# Fitting a nanobody to a HicB-like antitoxin

The starting design is a 116-residue nanobody that lies across the strands of a bacterial HicB-like antitoxin domain protein.

Target: MYKDLYVFPAIFDYAEDGISVEFPDLPGCLTCGDNTEEALKNAKEALELHLYGMEKDNEPIPEPTPIDKIKIEPNQVLVLVEAWMPLVRSEMDNKAVKKTLTLPKWLNDLAEKKKINFSRVLQQALKEQLGIKEREI

Starting nanobody: EVQLVESGGGQVETGGSLRLSCQASGSTSRIRFVAWFRQRPGKEREFVATIFIHNDRTTYGSSVKGRFTISRDNAKSTVYLQMNSLKPEDTAVYYCYAMSSGSSSWGQGTQVTVSS

Folding the sequences together gives this model.
């Protein structure tokens, strides 16, 4: 259903002191920059995050409008922006999340005295419970 | 830094209207665009509307196009969202969002409840 490679047109709207960026096919995918290089970097990141959010929400991703059919105003240019989603998915799936847990006091106090890394121990235990094996294990 | 304060939320019947306001303060001269987003119960934030400051160009999400209008009053540093023909599906917390180069700000949100 979801592709690995997306290319969407972005409108770069140049004002005297900055650039606004939107994706006509992706309402709400917005960013800006002080110069073209920054705006392009931010556009790539915005596109990647927007598409990732759509994938996670099981939303259909629209087909890009052909670049020759997009109307632009003076001081605007069209820029094709690429998203390689396998890299984005990998980066997002590896982000840490916070979990609040409770432990018996005796266990907590002993683990703290031994300077145990709770996060690392929990991650390893979860992987074992889920049957997940990593290349380095 | 830009601070955003939303107002105008409340309860309204289906078919009714509300006008939301987003007042900006602080470093407002560098704002590139102001947008409204909403978060419906159990859903992620979704785009509602944008106004681009340098030329007042507007864009809308497909679910609100034709019913909602974003506008601004530069003298008051205020952006408005006029919501007409409201539906129960429009029930959400509405957030004002402003972006300038290098920073962005969210308001605290204002609740809109549309009853059947």
């Amino acid at each position: 259903m979801y592709k690995d490679l997306y290319v969407f047109p972005a409108i770069f709207d140049y004002a005297e002191d900055g650039i606004s960026v939107e994706f006509p096919d992706l309402p709400g995918c917005l960013t800006c920059g002080d110069n073209t290089e920054e705006a392009l970097k931010n556009a790539k990141e915005a596109l990647e995050l927007h598409l990732y959010g759509m994938e996670k929400d099981n939303e259909p991703i629209p087909e890009p409008t052909p670049i020759d059919k997009i109307k632009i105003e003076p001081n605007q240019v069209l820029v094709l922006v690429e998203a390689w989603m396998p890299l984005v998915r990998s980066e997002m799936d590896n982000k840490a999340v916070k979990k609040t847990l409770t432990l018996p006091k005796w266990l907590n106090d002993l683990a703290e005295k031994k300077k145990i890394n709770f996060s690392r121990v929990l991650q390893q235990a979860l992987k074992e419970q889920l049957g997940i094996k990593e290349r380095e294990i | 830094e830009v601070q955003l304060v939303e107002s105008g939320g409340g309860q309204v019947e289906t078919g009714g209207s509300l006008r939301l306001s987003c007042q900006a303060s602080g470093s407002t001269s560098r704002i590139r665009f102001v947008a409204w987003f909403r978060q419906r119960p159990g859903k992620e934030r979704e785009f509602v509307a944008t106004i681009f400051i340098h030329n007042d160009r507007t864009t809308y999400g497909s679910s609100v196009k034709g019913r909602f209008t974003i506008s601004r009053d530069n003298a008051k540093s205020t952006v408005y969202l006029q919501m007409n023909s409201l539906k129960p599906e429009d029930t959400a917390v509405y957030y004002c969002y402003a972006m300038s180069s290098g920073s962005s700000s969210w308001g605290q949100g204002t609740q809109v409840t549309v009853s059947s």

Residues are numbered sequentially along each chain, with no antibody scheme. The structures and binding effects here are all computed rather than measured, and could be mistaken.

The binder's F33, T50 and M99 cover the target's L30, T31 and C32, while its F52 rests on S20 and E22. Around this core, the binder's R32, H54, R57 and S101 engage the target's acidic D17, D13, E22 and D34. Each mutant is built on the best design so far, the incumbent, and compared with it.

## The CDR2 tip and the central strands

N55L replaces an asparagine that only grazes the target's D13. Once it is introduced, the nanobody is predicted to be a much weaker binder. Leucine does pack on D13, but a greasy side chain is probably a poor neighbor for a carboxylate.

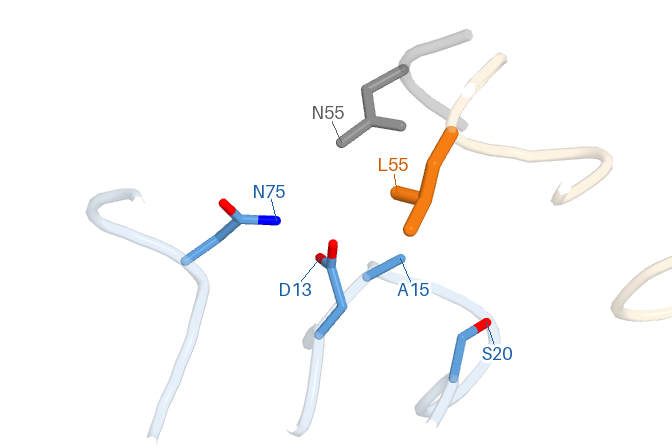
N55L near target D13, A15, S20 and N75, with the old side chain gray, the new one orange and target residues blue. Throughout, dashed lines are the polar contacts of just the one model drawn; the discussion ignores those that don't recur across predictions.

F33L and S101A change a ring lying on the target's L30 and T31, and a serine hydrogen-bonded to its D34. Against the incumbent, the pair likely loses on binding by a wide margin. Leucine keeps only L30, alanine cannot make the hydrogen bond, and the binder's R32 stops packing on D17. Either mutation could be responsible.

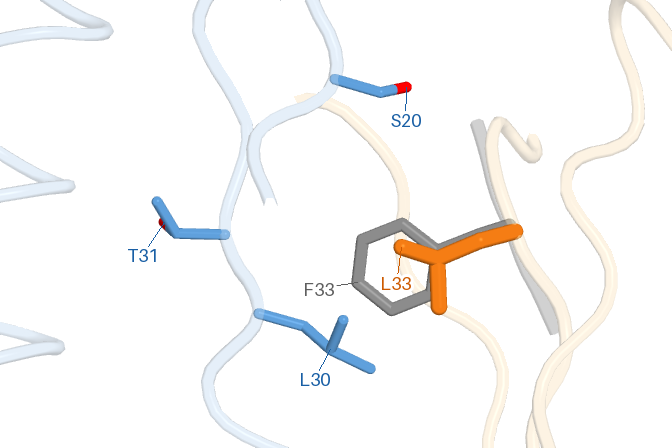
F33L with target S20, L30 and T31.

M99L and S100H alter CDR3, where methionine packs on the target's T31 and C32 and serine brushes C32. The modeling suggests that together they greatly loosen binding. No reliable pose emerges, so there are no new contacts to interpret.

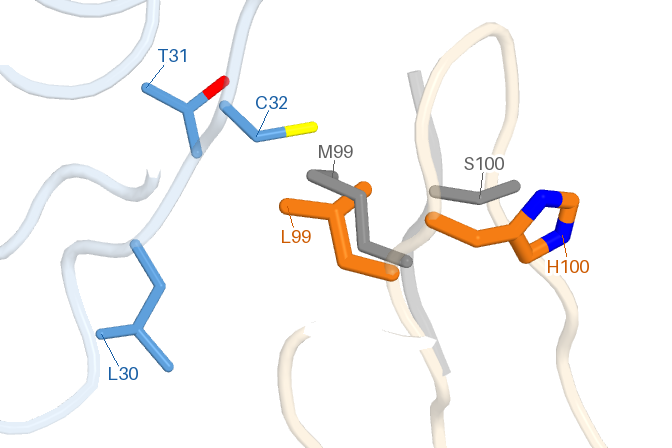
M99L and S100H with target L30, T31 and C32.

M99L alone changes just the methionine over T31 and C32. Set against the incumbent, its predicted binding is far inferior. Leucine touches the same two target residues, so the contacts don't explain the drop. Its branched shape may fit poorly here.

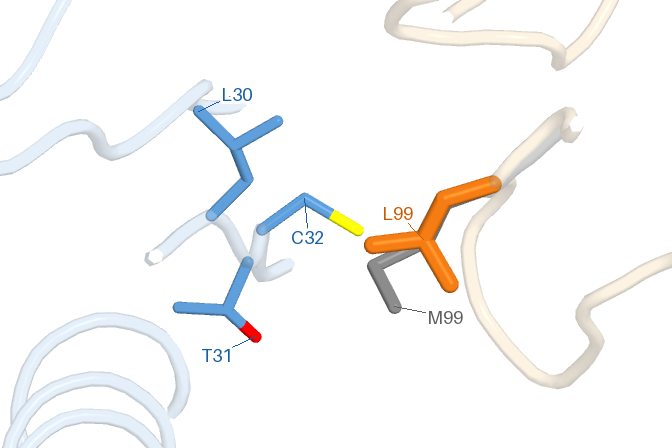
M99L with target L30, T31 and C32.

F33M and F52S remove two rings, one from the target's L30 and T31, the other from its S20 and E22. Applied together, they yield a much looser binder in the prediction. The pose is uncertain. Losing so much aromatic surface is a plausible cause, though the blame can't be divided.

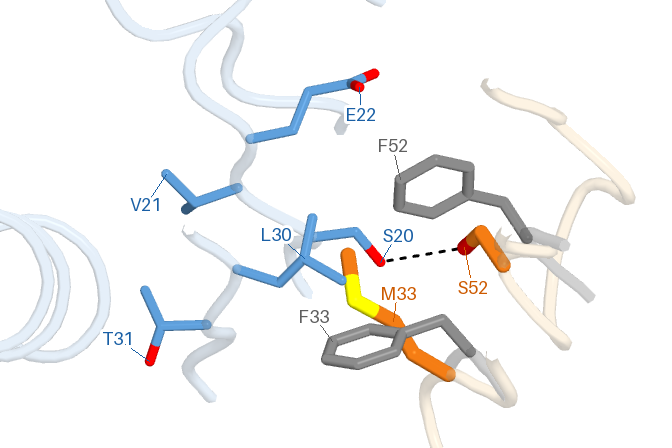
F33M and F52S with target S20, V21, E22, L30 and T31.

N55V returns to the asparagine at the edge of the target's D13. Here, computed binding worsens sharply, and the mutant finds no dependable pose. Like leucine, valine may be unable to support the loop shape that asparagine allows.

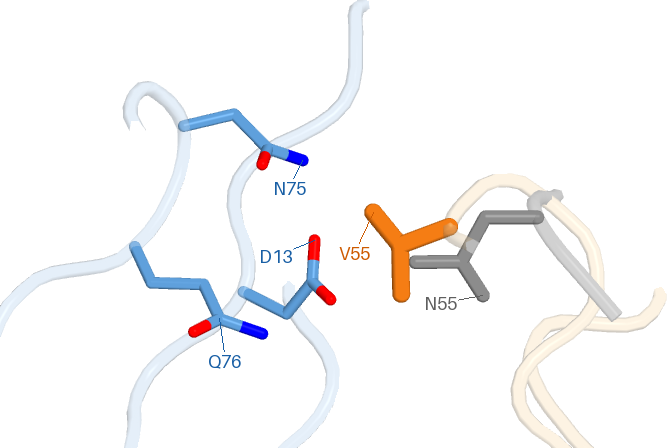
N55V with target D13, N75 and Q76.

F33I swaps the ring on the target's L30 and T31 for a branched aliphatic side chain. With it, the nanobody is predicted to become a tighter binder, and this mutant is the new incumbent. Isoleucine keeps both contacts and adds S20. The binder's M99 now reaches L30 and its S101 reaches G33, although R32 stops packing on D17. The more compact residue may let the surfaces settle closer together.

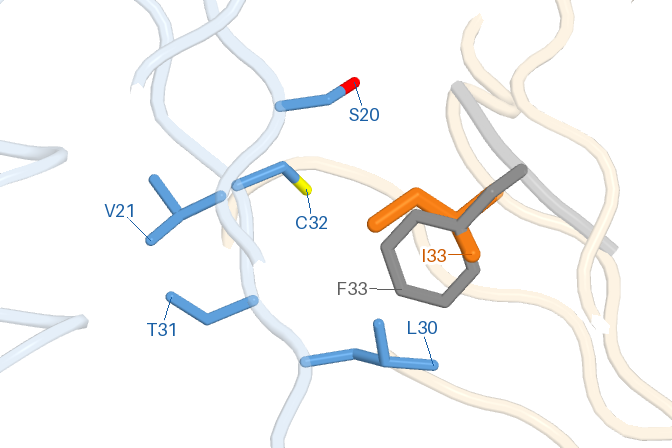
F33I with target S20, V21, L30, T31 and C32.

## Around the target's D13 and D17

H54Y replaces a histidine that hydrogen-bonds to the target's D13 and packs on D13 and A15. Against the incumbent, it likely loses heavily on binding. No convincing pose is found. Tyrosine may be too long to reproduce the histidine's bond.

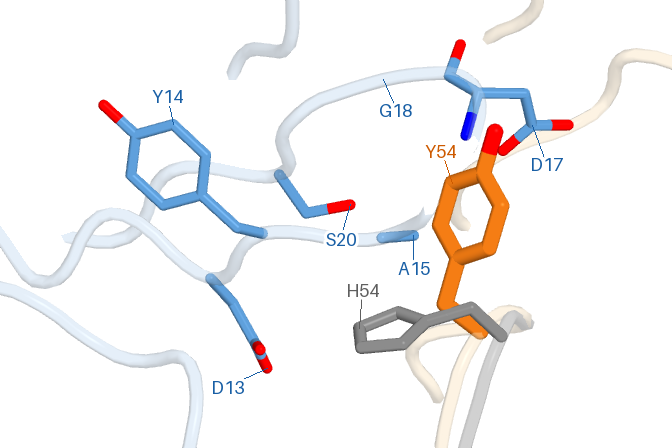
The H54Y mutant laid onto the earlier design's pose, with target D13, Y14, A15, D17, G18 and S20.

N55R puts a positive charge where asparagine skims the target's D13. The modeled complex suggests that it loosens binding substantially. Arginine does form a salt bridge with D13, pack on D13 and N75, and hydrogen-bond to the backbone of Y14. But the binder's H54 loses its hold on D13, and R32 loses its salt bridge with D17. The new bridge seems to come at the expense of established contacts, and disturbance of this loop could explain all the substitutions at 55.

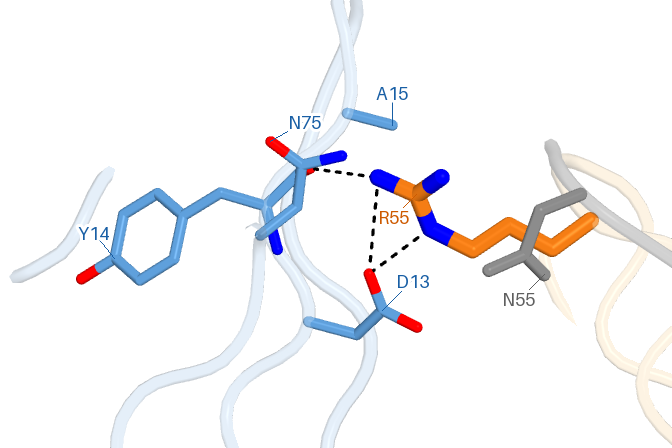
N55R with target D13, Y14, A15 and N75.

R32T and I33P change neighbors in CDR1. The arginine bridges to the target's D17 and D34, bonds to the D17 backbone and packs on G18 and C32, while the isoleucine covers S20, L30 and T31. This mutant's predicted binding is far inferior to the incumbent's, with no trustworthy pose. The lost charge, proline's constraint on the backbone, or both could be at fault.

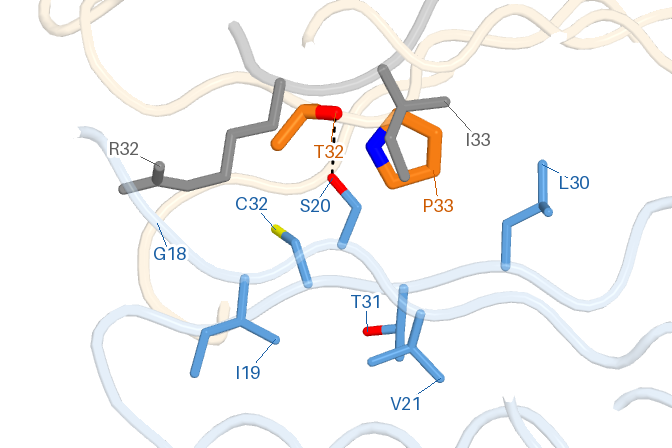
R32T and I33P with target G18, I19, S20, V21, L30, T31 and C32.

## The L30 patch and its polar rim

Y97W enlarges a CDR3 residue that has no steady contact with the target. It yields a tighter binder in the prediction and joins F33I in the incumbent. Tryptophan packs on the target's L30, while the binder's M99 gives up that contact. The larger ring presumably covers this hydrophobic side chain better.

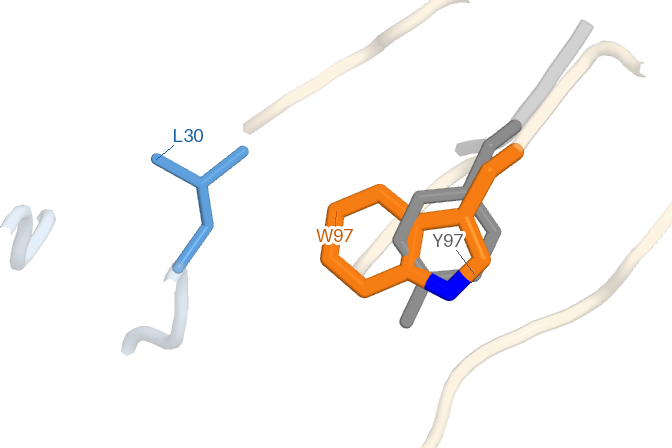
Y97W with target L30.

H54N offers a smaller polar residue in place of the histidine on the target's D13 and A15. Modeled binding worsens. Asparagine retains only A15, and the binder's N55 picks up a hydrogen bond to D13, apparently without making up the loss. Taken with H54Y, this suggests histidine has a particularly suitable reach.

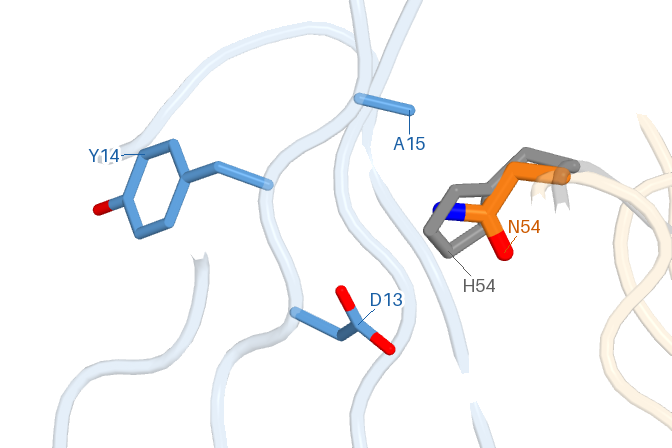
H54N with target D13, Y14 and A15.

S101T adds a methyl group to a serine that now packs on the target's G33 and hydrogen-bonds to E38 and the D34 backbone. The result is predicted to be neither a tighter nor a weaker binder, so serine stays. Threonine packs on G33, D34 and E38 and bonds to D34, but no longer to E38. The extra packing may offset the lost bond.

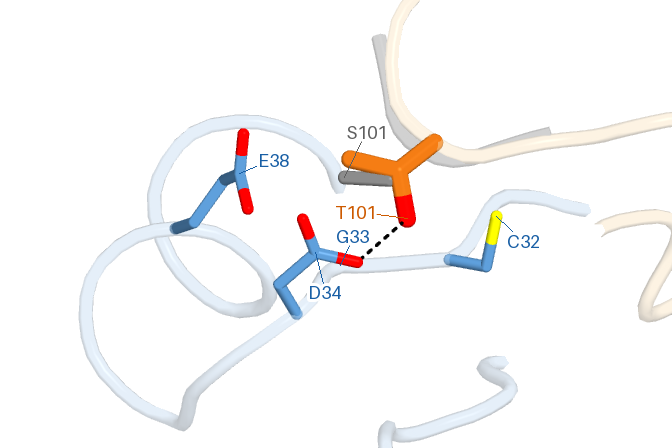
S101T with target C32, G33, D34 and E38.

T50D and M99A change a threonine on the target's L30 and a methionine now resting on its T31. Against the incumbent, the pair likely wins on binding, and both mutations are carried forward. Aspartate still packs on L30, despite sitting near the like-charged E22, and alanine only grazes C32. The binder's T59 gains a hydrogen bond to E22, F52 reaches D13, and S101 packs on D34. Meanwhile, H54 stops packing on D13 and R57 loses its salt bridge there. Less bulk at 99 may let the interface reseat, but neither mutation can be credited alone.

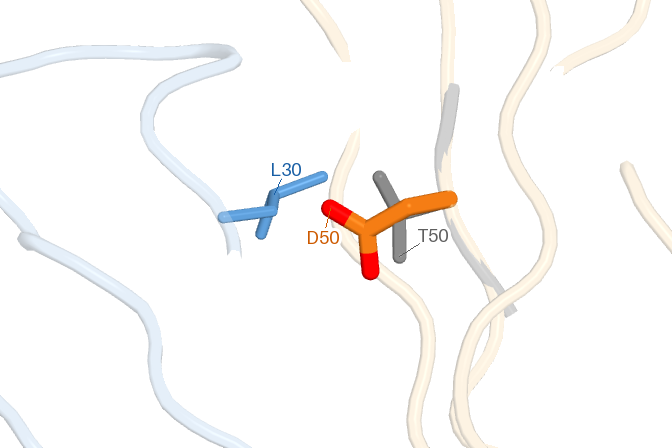
T50D with target L30.

R32M removes the charge that pairs with the target's D17 and D34 while keeping a long side chain. The modeled complex suggests that this loosens binding, so arginine stays. Methionine still packs on G18 and C32, but both salt bridges and the bond to the D17 backbone disappear. The binder's N55 gains a bond to D13, and S101 stops packing on D34. Packing alone seems insufficient between these acidic residues.

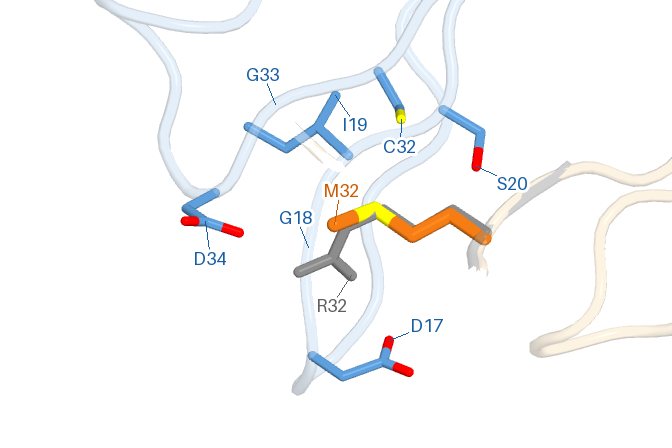
R32M with target D17, G18, I19, S20, C32, G33 and D34.

## What this target wants

The best design carries F33I, T50D, Y97W and M99A. It is predicted to bind far better than the starting nanobody, with a confidently modeled interface.

Best design: EVQLVESGGGQVETGGSLRLSCQASGSTSRIRIVAWFRQRPGKEREFVADIFIHNDRTTYGSSVKGRFTISRDNAKSTVYLQMNSLKPEDTAVYYCWAASSGSSSWGQGTQVTVSS

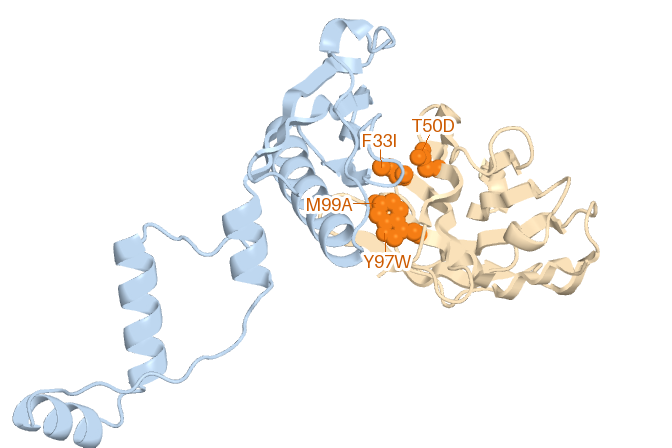
The whole final complex, with the target pale blue, the binder pale orange and the side chains that differ from the start as orange spheres.

The predictions favor well-shaped hydrophobic cover for the target's L30 patch: isoleucine at binder position 33 and tryptophan at 97. Aspartate at 50 and alanine at 99 are favored as a pair. The binder's F52 spans the target's D13, S20 and E22, while its framework F37 and F47 cover the P27–G28 loop, though none of these rings was tested alone.

At the acidic rim, the predictions favor arginine at 32 for the target's D17 and D34, histidine at 54 for D13, and a small hydroxyl-bearing residue at 101 for D34 and E38. In the final model, the binder's R30 also pairs with D34, and R57 and T59 hold E22.

They disfavor leucine at 99, tyrosine or asparagine at 54, and losing the charge at 32. Asparagine is best left at 55, where leucine, valine and arginine all bring large predicted losses, even when they add contacts.